# A nanobody against a Clostridioides difficile peptidase dimerization domain

The surface this nanobody covers is one face of a helix and a neighbouring proline-rich loop, where small and hydrophobic side chains lie among charged ones. It belongs to a peptidase dimerization domain-containing protein from Clostridioides difficile, and the sequence may represent just one domain.

Target: MVVETFGKPAHSANPEKGVNAVYKMASVIQKIQQLVPPTHPVLGDGILVLTDIKSSPYPGASVVPDYCKATFDRRLLVGETREGVLAPIQALLDEMMKEDPELNAKVSYA

Starting nanobody: EVQLVESGGGLVQAGGSLRLSCVASGIIAGLNIMAWYRQPPGNERDWVATIYRTSIHYADSVKGRFTVSRDNAKNTLYLQMNSLEPEDTATYYCWDWNNGIWGQGTLVTVSS

Computed backbone of the complex, before any changes:
């Protein structure tokens, strides 16, 4: 499972002229953790695990990054489908984008 | 402890309509991610729809025919099924993603 955030490039000396995709990804990761805390009765046992995060450009020098990608391992439980496990994350992203017009994010399979 | 109980299933002719209900015992805040799944006889379970707050996602096979809604005062999730087809015959399950629980299911049979 892959989550992507999209931003707007700018020189790092003028960060307000851009949208930092890494900061947007940080917000998304925190919201996912709030929905799937380690104490979650089903998903808290390593069923949904953040495994990687990478920005672009990389390495970034003096640039507000306009792209970030996070990879999650998501194991299917009995009775779950691939479409069914994406839909909760898609719904979360939709709600976040309604609240933050600068957030541009999507979830997919790698 | 949360339990989910589906109801409203039954026999209906093709082109007809049914409304399914999923009543939660215990606390379902309007912030839970809820879903409808269905299992056709002799087949694997299929995803139907997911709701979180005001965002609703549907499987392509049901878009335009099925509508999800909820009544937070009654802790109830609804599935309005219109223009039913024989392929919609299945046991329909409610799923609470946050608590990781399934309901017992309600059978919908669509006759031609």
């Amino acid at each position: 499972m892959v989550v992507e955030t999209f931003g707007k490039p700018a020189h790092s000396a003028n960060p307000e002229k851009g949208v930092n995709a890494v900061y947007k990804m940080a917000s998304v990761i925190q919201k996912i953790q709030q929905l799937v805390p380690p104490t979650h009765p089903v998903l808290g046992d390593g069923i949904l695990v953040l495994t990687d995060i990478k920005s672009s450009p990389y390495p970034g020098a003096s640039v507000v990054p306009d792209y970030c990608k996070a990879t999650f391992d998501r194991r299917l439980l009995v009775g779950e489908t691939r479409e069914g496990v994406l839909a909760p994350i898609q719904a979360l992203l939709d709600e976040m984008m309604k609240e933050d017009p600068e957030l541009n994010a999507k979830v997919s399979y790698a | 402890e949360v339990q989910l109980v589906e109801s409203g299933g039954g026999l209906v002719q093709a082109g007809g309509s049914l409304r399914l209900s999923c009543v939660a015992s215990g606390i379902i805040a309007g912030l839970n991610i809820m879903a409808w799944y269905r299992q056709p006889p002799g087949n694997e379970r299929d995803w139907v729809a997911t709701i979180y707050r005001t965002s609703i996602h549907y499987a392509d096979s049901v878009k335009g025919r099925f509508t999800v809604s909820r009544d937070n005062a009654k802790n109830t999730l609804y599935l309005q099924m219109n223009s039913l087809e024989p392929e919609d015959t299945a046991t329909y399950y409610c799923w609470d993603w946050n608590n990781g629980i399934w309901g017992q299911g309600t059978l919908v049979t669509v006759s031609s």

Numbering runs sequentially along each chain, without an antibody scheme. Every structure and binding outcome here comes from computation, not experiment. Each trial changes the incumbent, the best design so far, and is compared with it.

## Trial 1: I33Y

The binder's I33, in CDR1, rests on target P88. With tyrosine there, predicted binding is far weaker. No reliable pose emerges, perhaps because the ring is too large for the space beside the proline.

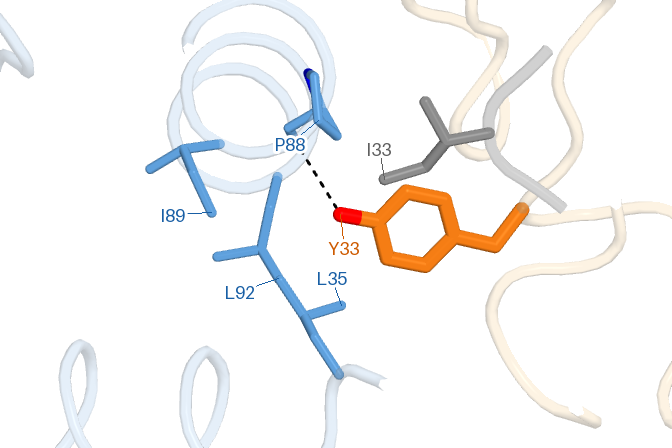
I33Y near target L35, P88, I89 and L92, with the old side chain gray, the new one orange and target residues blue. In every panel, a dashed line is a polar contact in that particular model; the description keeps to bonds found in a majority of the models.

## Trial 2: Y52R

In CDR2, Y52 lies across target A91, L92 and E95. The arginine variant is expected to be a much weaker binder. Its placement is uncertain; a possible charge pair with E95 probably cannot replace a ring covering hydrophobic surface.

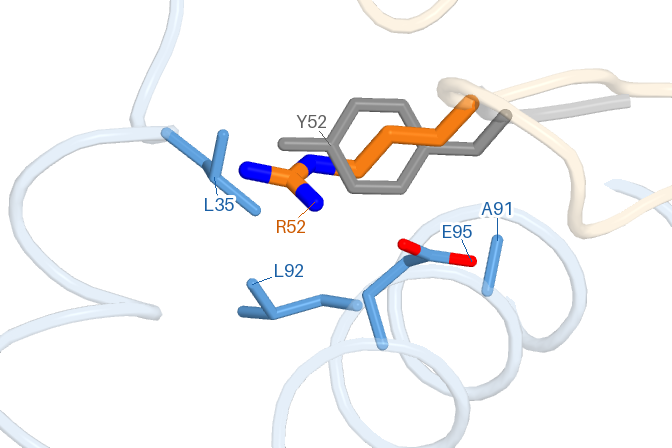
Y52R with target L35, A91, L92 and E95.

## Trial 3: N99F

N99, in CDR3, only grazes target H40 and V42. Phenylalanine leaves predicted binding about the same. The ring finds no lasting partner, although binder Y52 now reaches target L35. The starting design remains the incumbent.

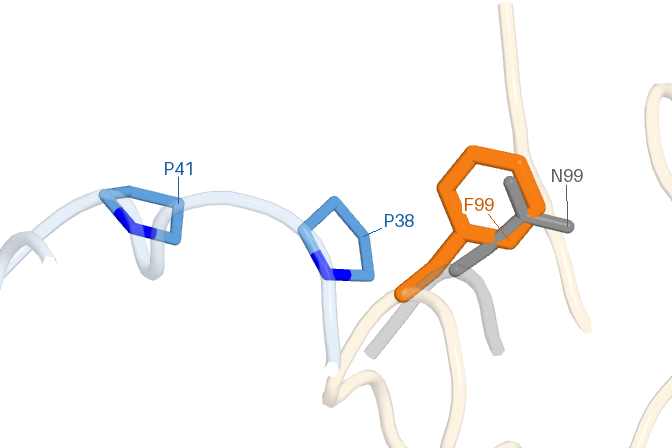
N99F with target P38 and P41.

## Trial 4: A29L+G30E

Neither of these CDR1 residues makes steady contact with the target. Together, the changes are predicted to boost binding, and both are carried forward. The new side chains also stay clear, but the pose shifts: framework E44 hydrogen-bonds to target H40 and packs against V78, while binder D60 approaches the like-charged target E83. The benefit seems indirect and cannot be assigned to either change alone.

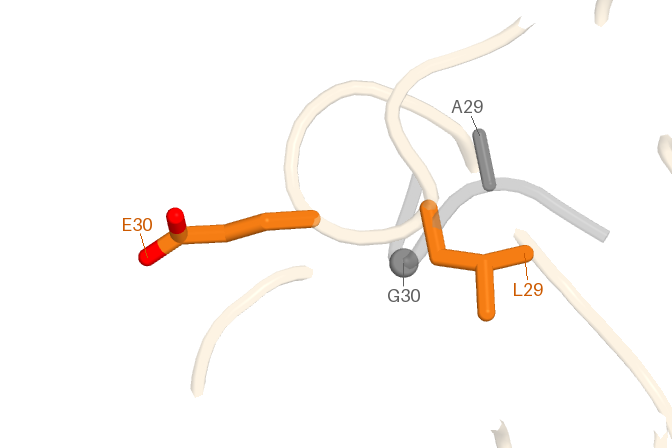
A29L+G30E, with no target residue near enough to draw.

## Trial 5: I56A+H57K

In CDR2, I56 has no steady target contact, while H57 packs against target Q90 and A91 and hydrogen-bonds to D94. The double variant is predicted to bind more weakly. K57 forms a salt bridge with D94, but the pose moves, and binder E44 loses target H40 and V78. Those losses may outweigh the charge pair, and either change could be responsible.

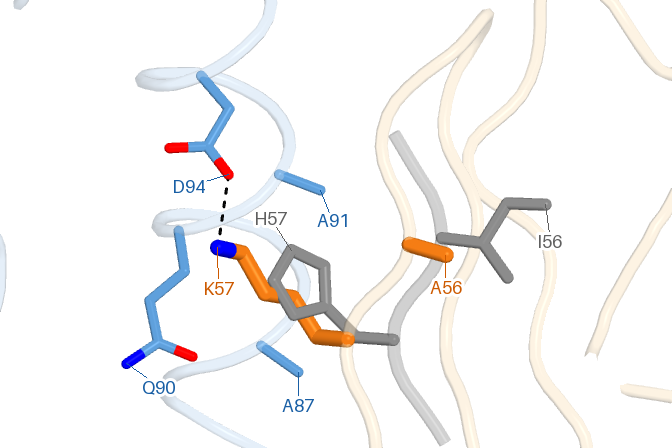
I56A+H57K with target A87, Q90, A91 and D94.

## Trial 6: N99E

In the incumbent, N99 brushes target V36. With glutamate, the modelled interface deteriorates. E99 of the binder hardly reaches target P41. Binder W97 gains contacts, but I33, E44 and T50 each lose one, so the cost may lie in that rearrangement.

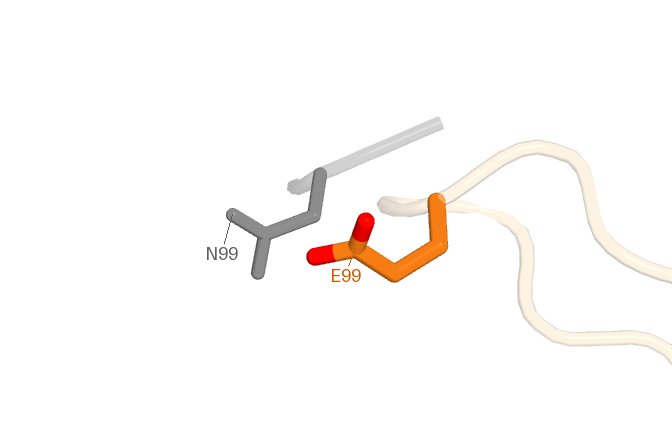
N99E, with no target residue within drawing range.

## Trial 7: S55W

S55, in CDR2, sits against target A91 and E95, hydrogen-bonding to E95 and K98. Tryptophan is predicted to diminish binding sharply. The model finds no convincing pose, plausibly because an indole cannot fit where this loop hugs the helix.

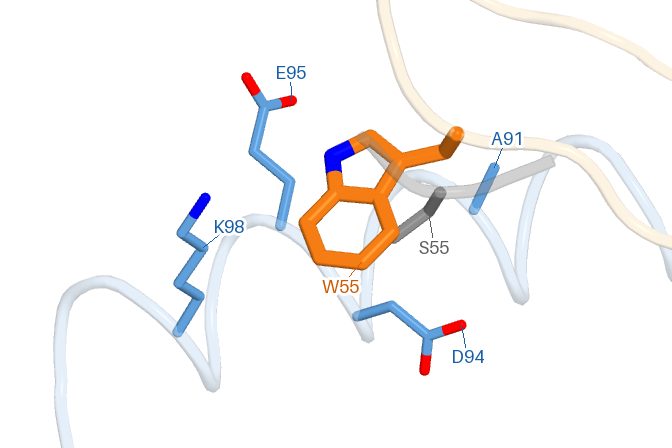
S55W with target A91, D94, E95 and K98.

## Trial 8: I33D+A59K

I33 now packs against target L35 and P88, and CDR2's A59 skims target E83. Predicted binding is much weaker for the pair. The pose shifts and K59 forms a salt bridge with E83, but D33 keeps only P88, and binder E44 loses its contacts. A carboxylate on hydrophobic surface is a likely cost, though the two effects are not separated.

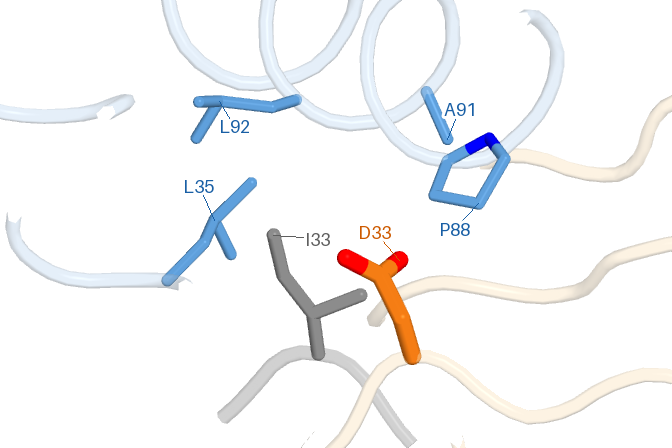
I33D with target L35, P88, A91 and L92.

## Trial 9: T50K

The binder's T50, in CDR2, nestles against target A87 and P88. Lysine is expected to make a far weaker binder. No dependable pose results, suggesting that this close, nonpolar contact cannot house a long charged chain.

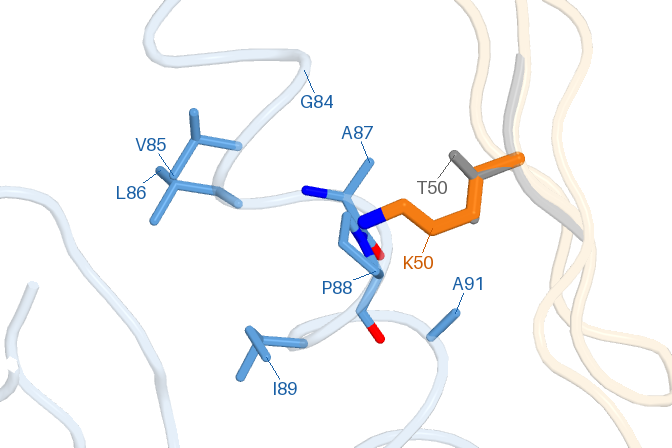
T50K, overlaid on the incumbent's pose, with target residues G84 through I89 and A91.

## Trial 10: S55T

This change adds a methyl group to the serine that hydrogen-bonds to target E95 and K98. The variant is predicted to bind more weakly. The hydrogen bonds survive, but packing moves from target E95 to D94. Taken with the tryptophan result, this suggests little room beyond serine.

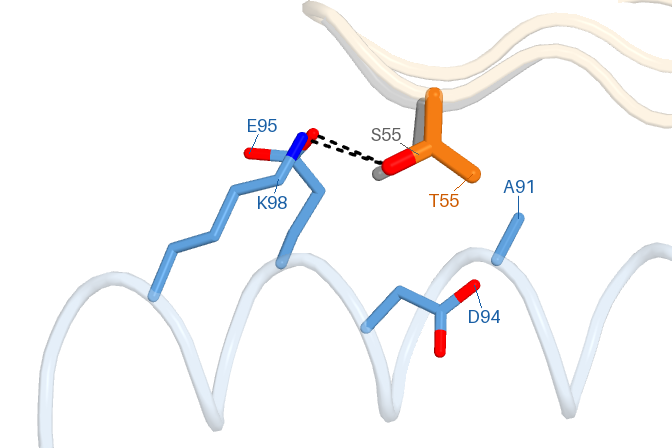
S55T with target A91, D94, E95 and K98.

## Trial 11: T50Q

Glutamine, longer but uncharged, replaces the threonine on target A87 and P88. The modelled interface deteriorates severely. As with lysine, the pose is unresolved, which points to side-chain length as a problem even without charge.

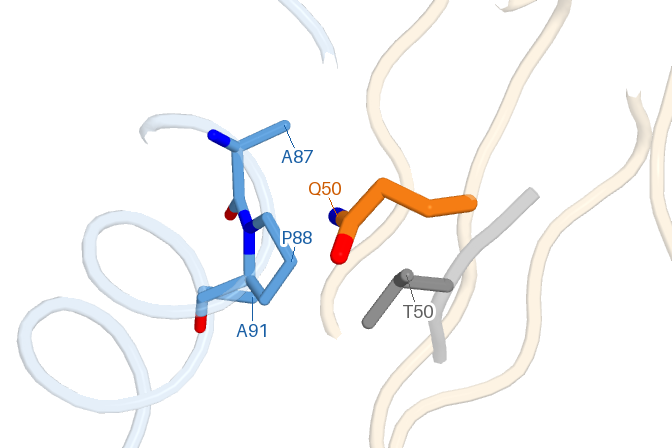
T50Q with target A87, P88 and A91.

## Trial 12: W97V

CDR3's W97 spans target L35, V36, P37, P38 and P88, and its backbone hydrogen-bonds to that of V36. With valine, predicted binding is weaker. The backbone bond and the P88 contact persist, but packing against the loop disappears. The broad indole probably matters because it bridges loop and helix.

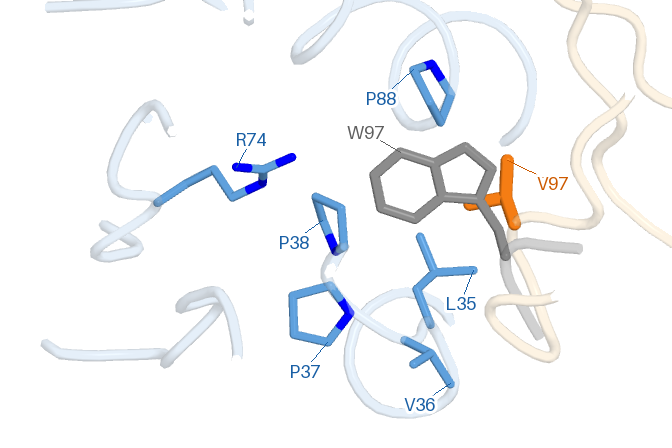
W97V with target L35, V36, P37, P38, R74 and P88.

## Trial 13: Y52W

Tryptophan replaces the tyrosine covering target A91, L92 and E95. This is predicted to diminish binding. W52 touches the same residues, but the pose shifts, parting binder E44 from target H40 and V78, and binder T50 from P88. The larger ring may fit only by displacing the nanobody.

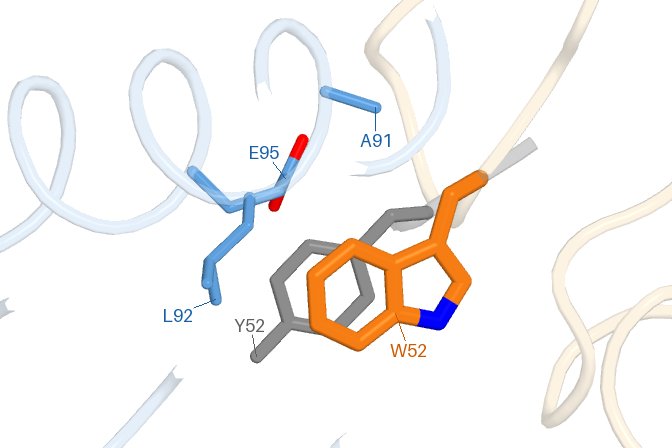
Y52W with target A91, L92 and E95.

## Trial 14: H57Y

The binder's H57 packs against target Q90 and A91 and hydrogen-bonds to D94. The tyrosine variant is predicted to bind more tightly and becomes the incumbent. Y57 retains those interactions and adds packing against A87 and D94, while binder E44 settles against target H40. The larger ring likely covers more helix while still offering aspartate a donor.

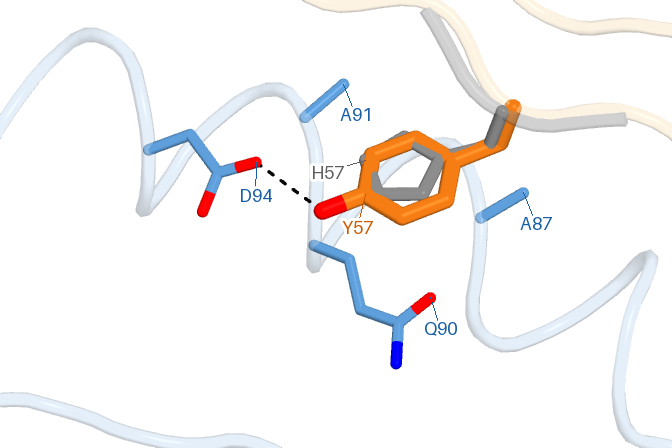
H57Y with target A87, Q90, A91 and D94.

## Trial 15: Y57N

Y57 lies along target A87, Q90, A91 and D94. With asparagine, the design is expected to be a much weaker binder. N57 scarcely reaches these residues, the hydrogen bond to D94 is gone, and binder T50 loses target P88. A polar group apparently needs enough length and surface to be useful here.

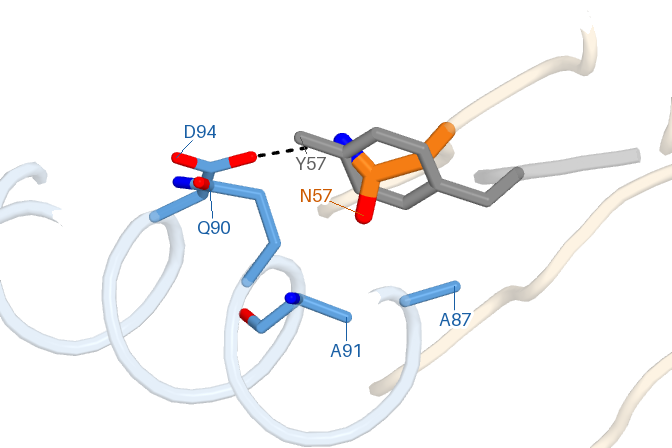
Y57N with target A87, Q90, A91 and D94.

## Trial 16: W95Y

CDR3's W95 rests against target P37 and P38. With tyrosine, the modelled interface improves, and the change is kept. Y95 still packs against P38 and now hydrogen-bonds to the target backbone at V36 and P37. Its hydroxyl probably satisfies exposed carbonyls that the indole did not engage.

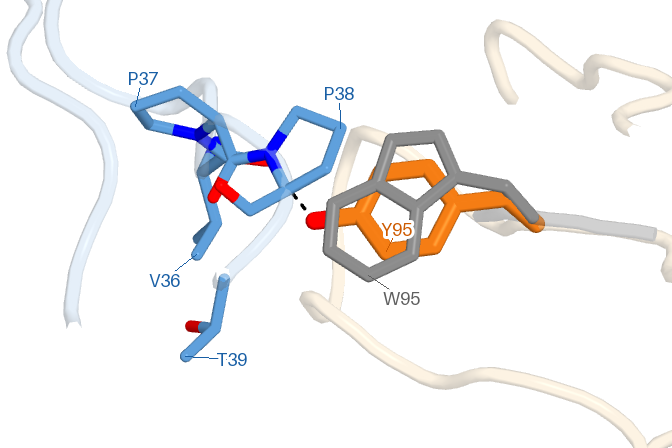
W95Y with target V36, P37, P38 and T39.

## The resulting design

The best design carries A29L+G30E+H57Y+W95Y. It is predicted to bind far more tightly than the starting nanobody, and its interface is modelled with confidence.

Final nanobody: EVQLVESGGGLVQAGGSLRLSCVASGIILELNIMAWYRQPPGNERDWVATIYRTSIYYADSVKGRFTVSRDNAKNTLYLQMNSLEPEDTATYYCYDWNNGIWGQGTLVTVSS

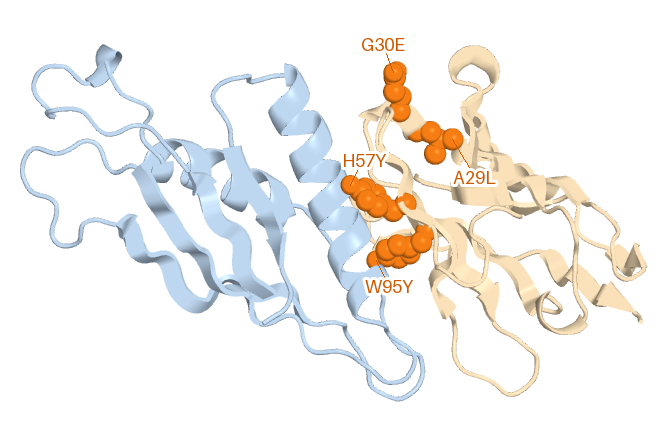
The final complex, with the target pale blue, the binder pale orange and side chains that differ from the start as orange spheres.

## What this target wants

Along the target helix, the predictions favor closely fitted side chains: isoleucine at binder position 33 against P88 and nearby L35, compact threonine at 50 against A87 and P88, and tyrosine at 52 over A91 and L92. They favor small serine at 55, which joins binder T54 in hydrogen bonding to target E95, and tyrosine at 57, which combines packing with a bond to target D94.

At the proline-rich loop, they favor tryptophan at binder position 97 for broad coverage and tyrosine at 95 for backbone hydrogen bonds. Framework W47 and E44 also contact the target, though neither is varied. The pair L29 and E30 appears to help from outside the interface.

The predictions argue against extra bulk at binder positions 33, 50, 52 and 55, smaller residues at 57 and 97, and charges on the hydrophobic patch. A new salt bridge is no guarantee either: both paired changes that create one while shifting the pose are predicted to diminish binding.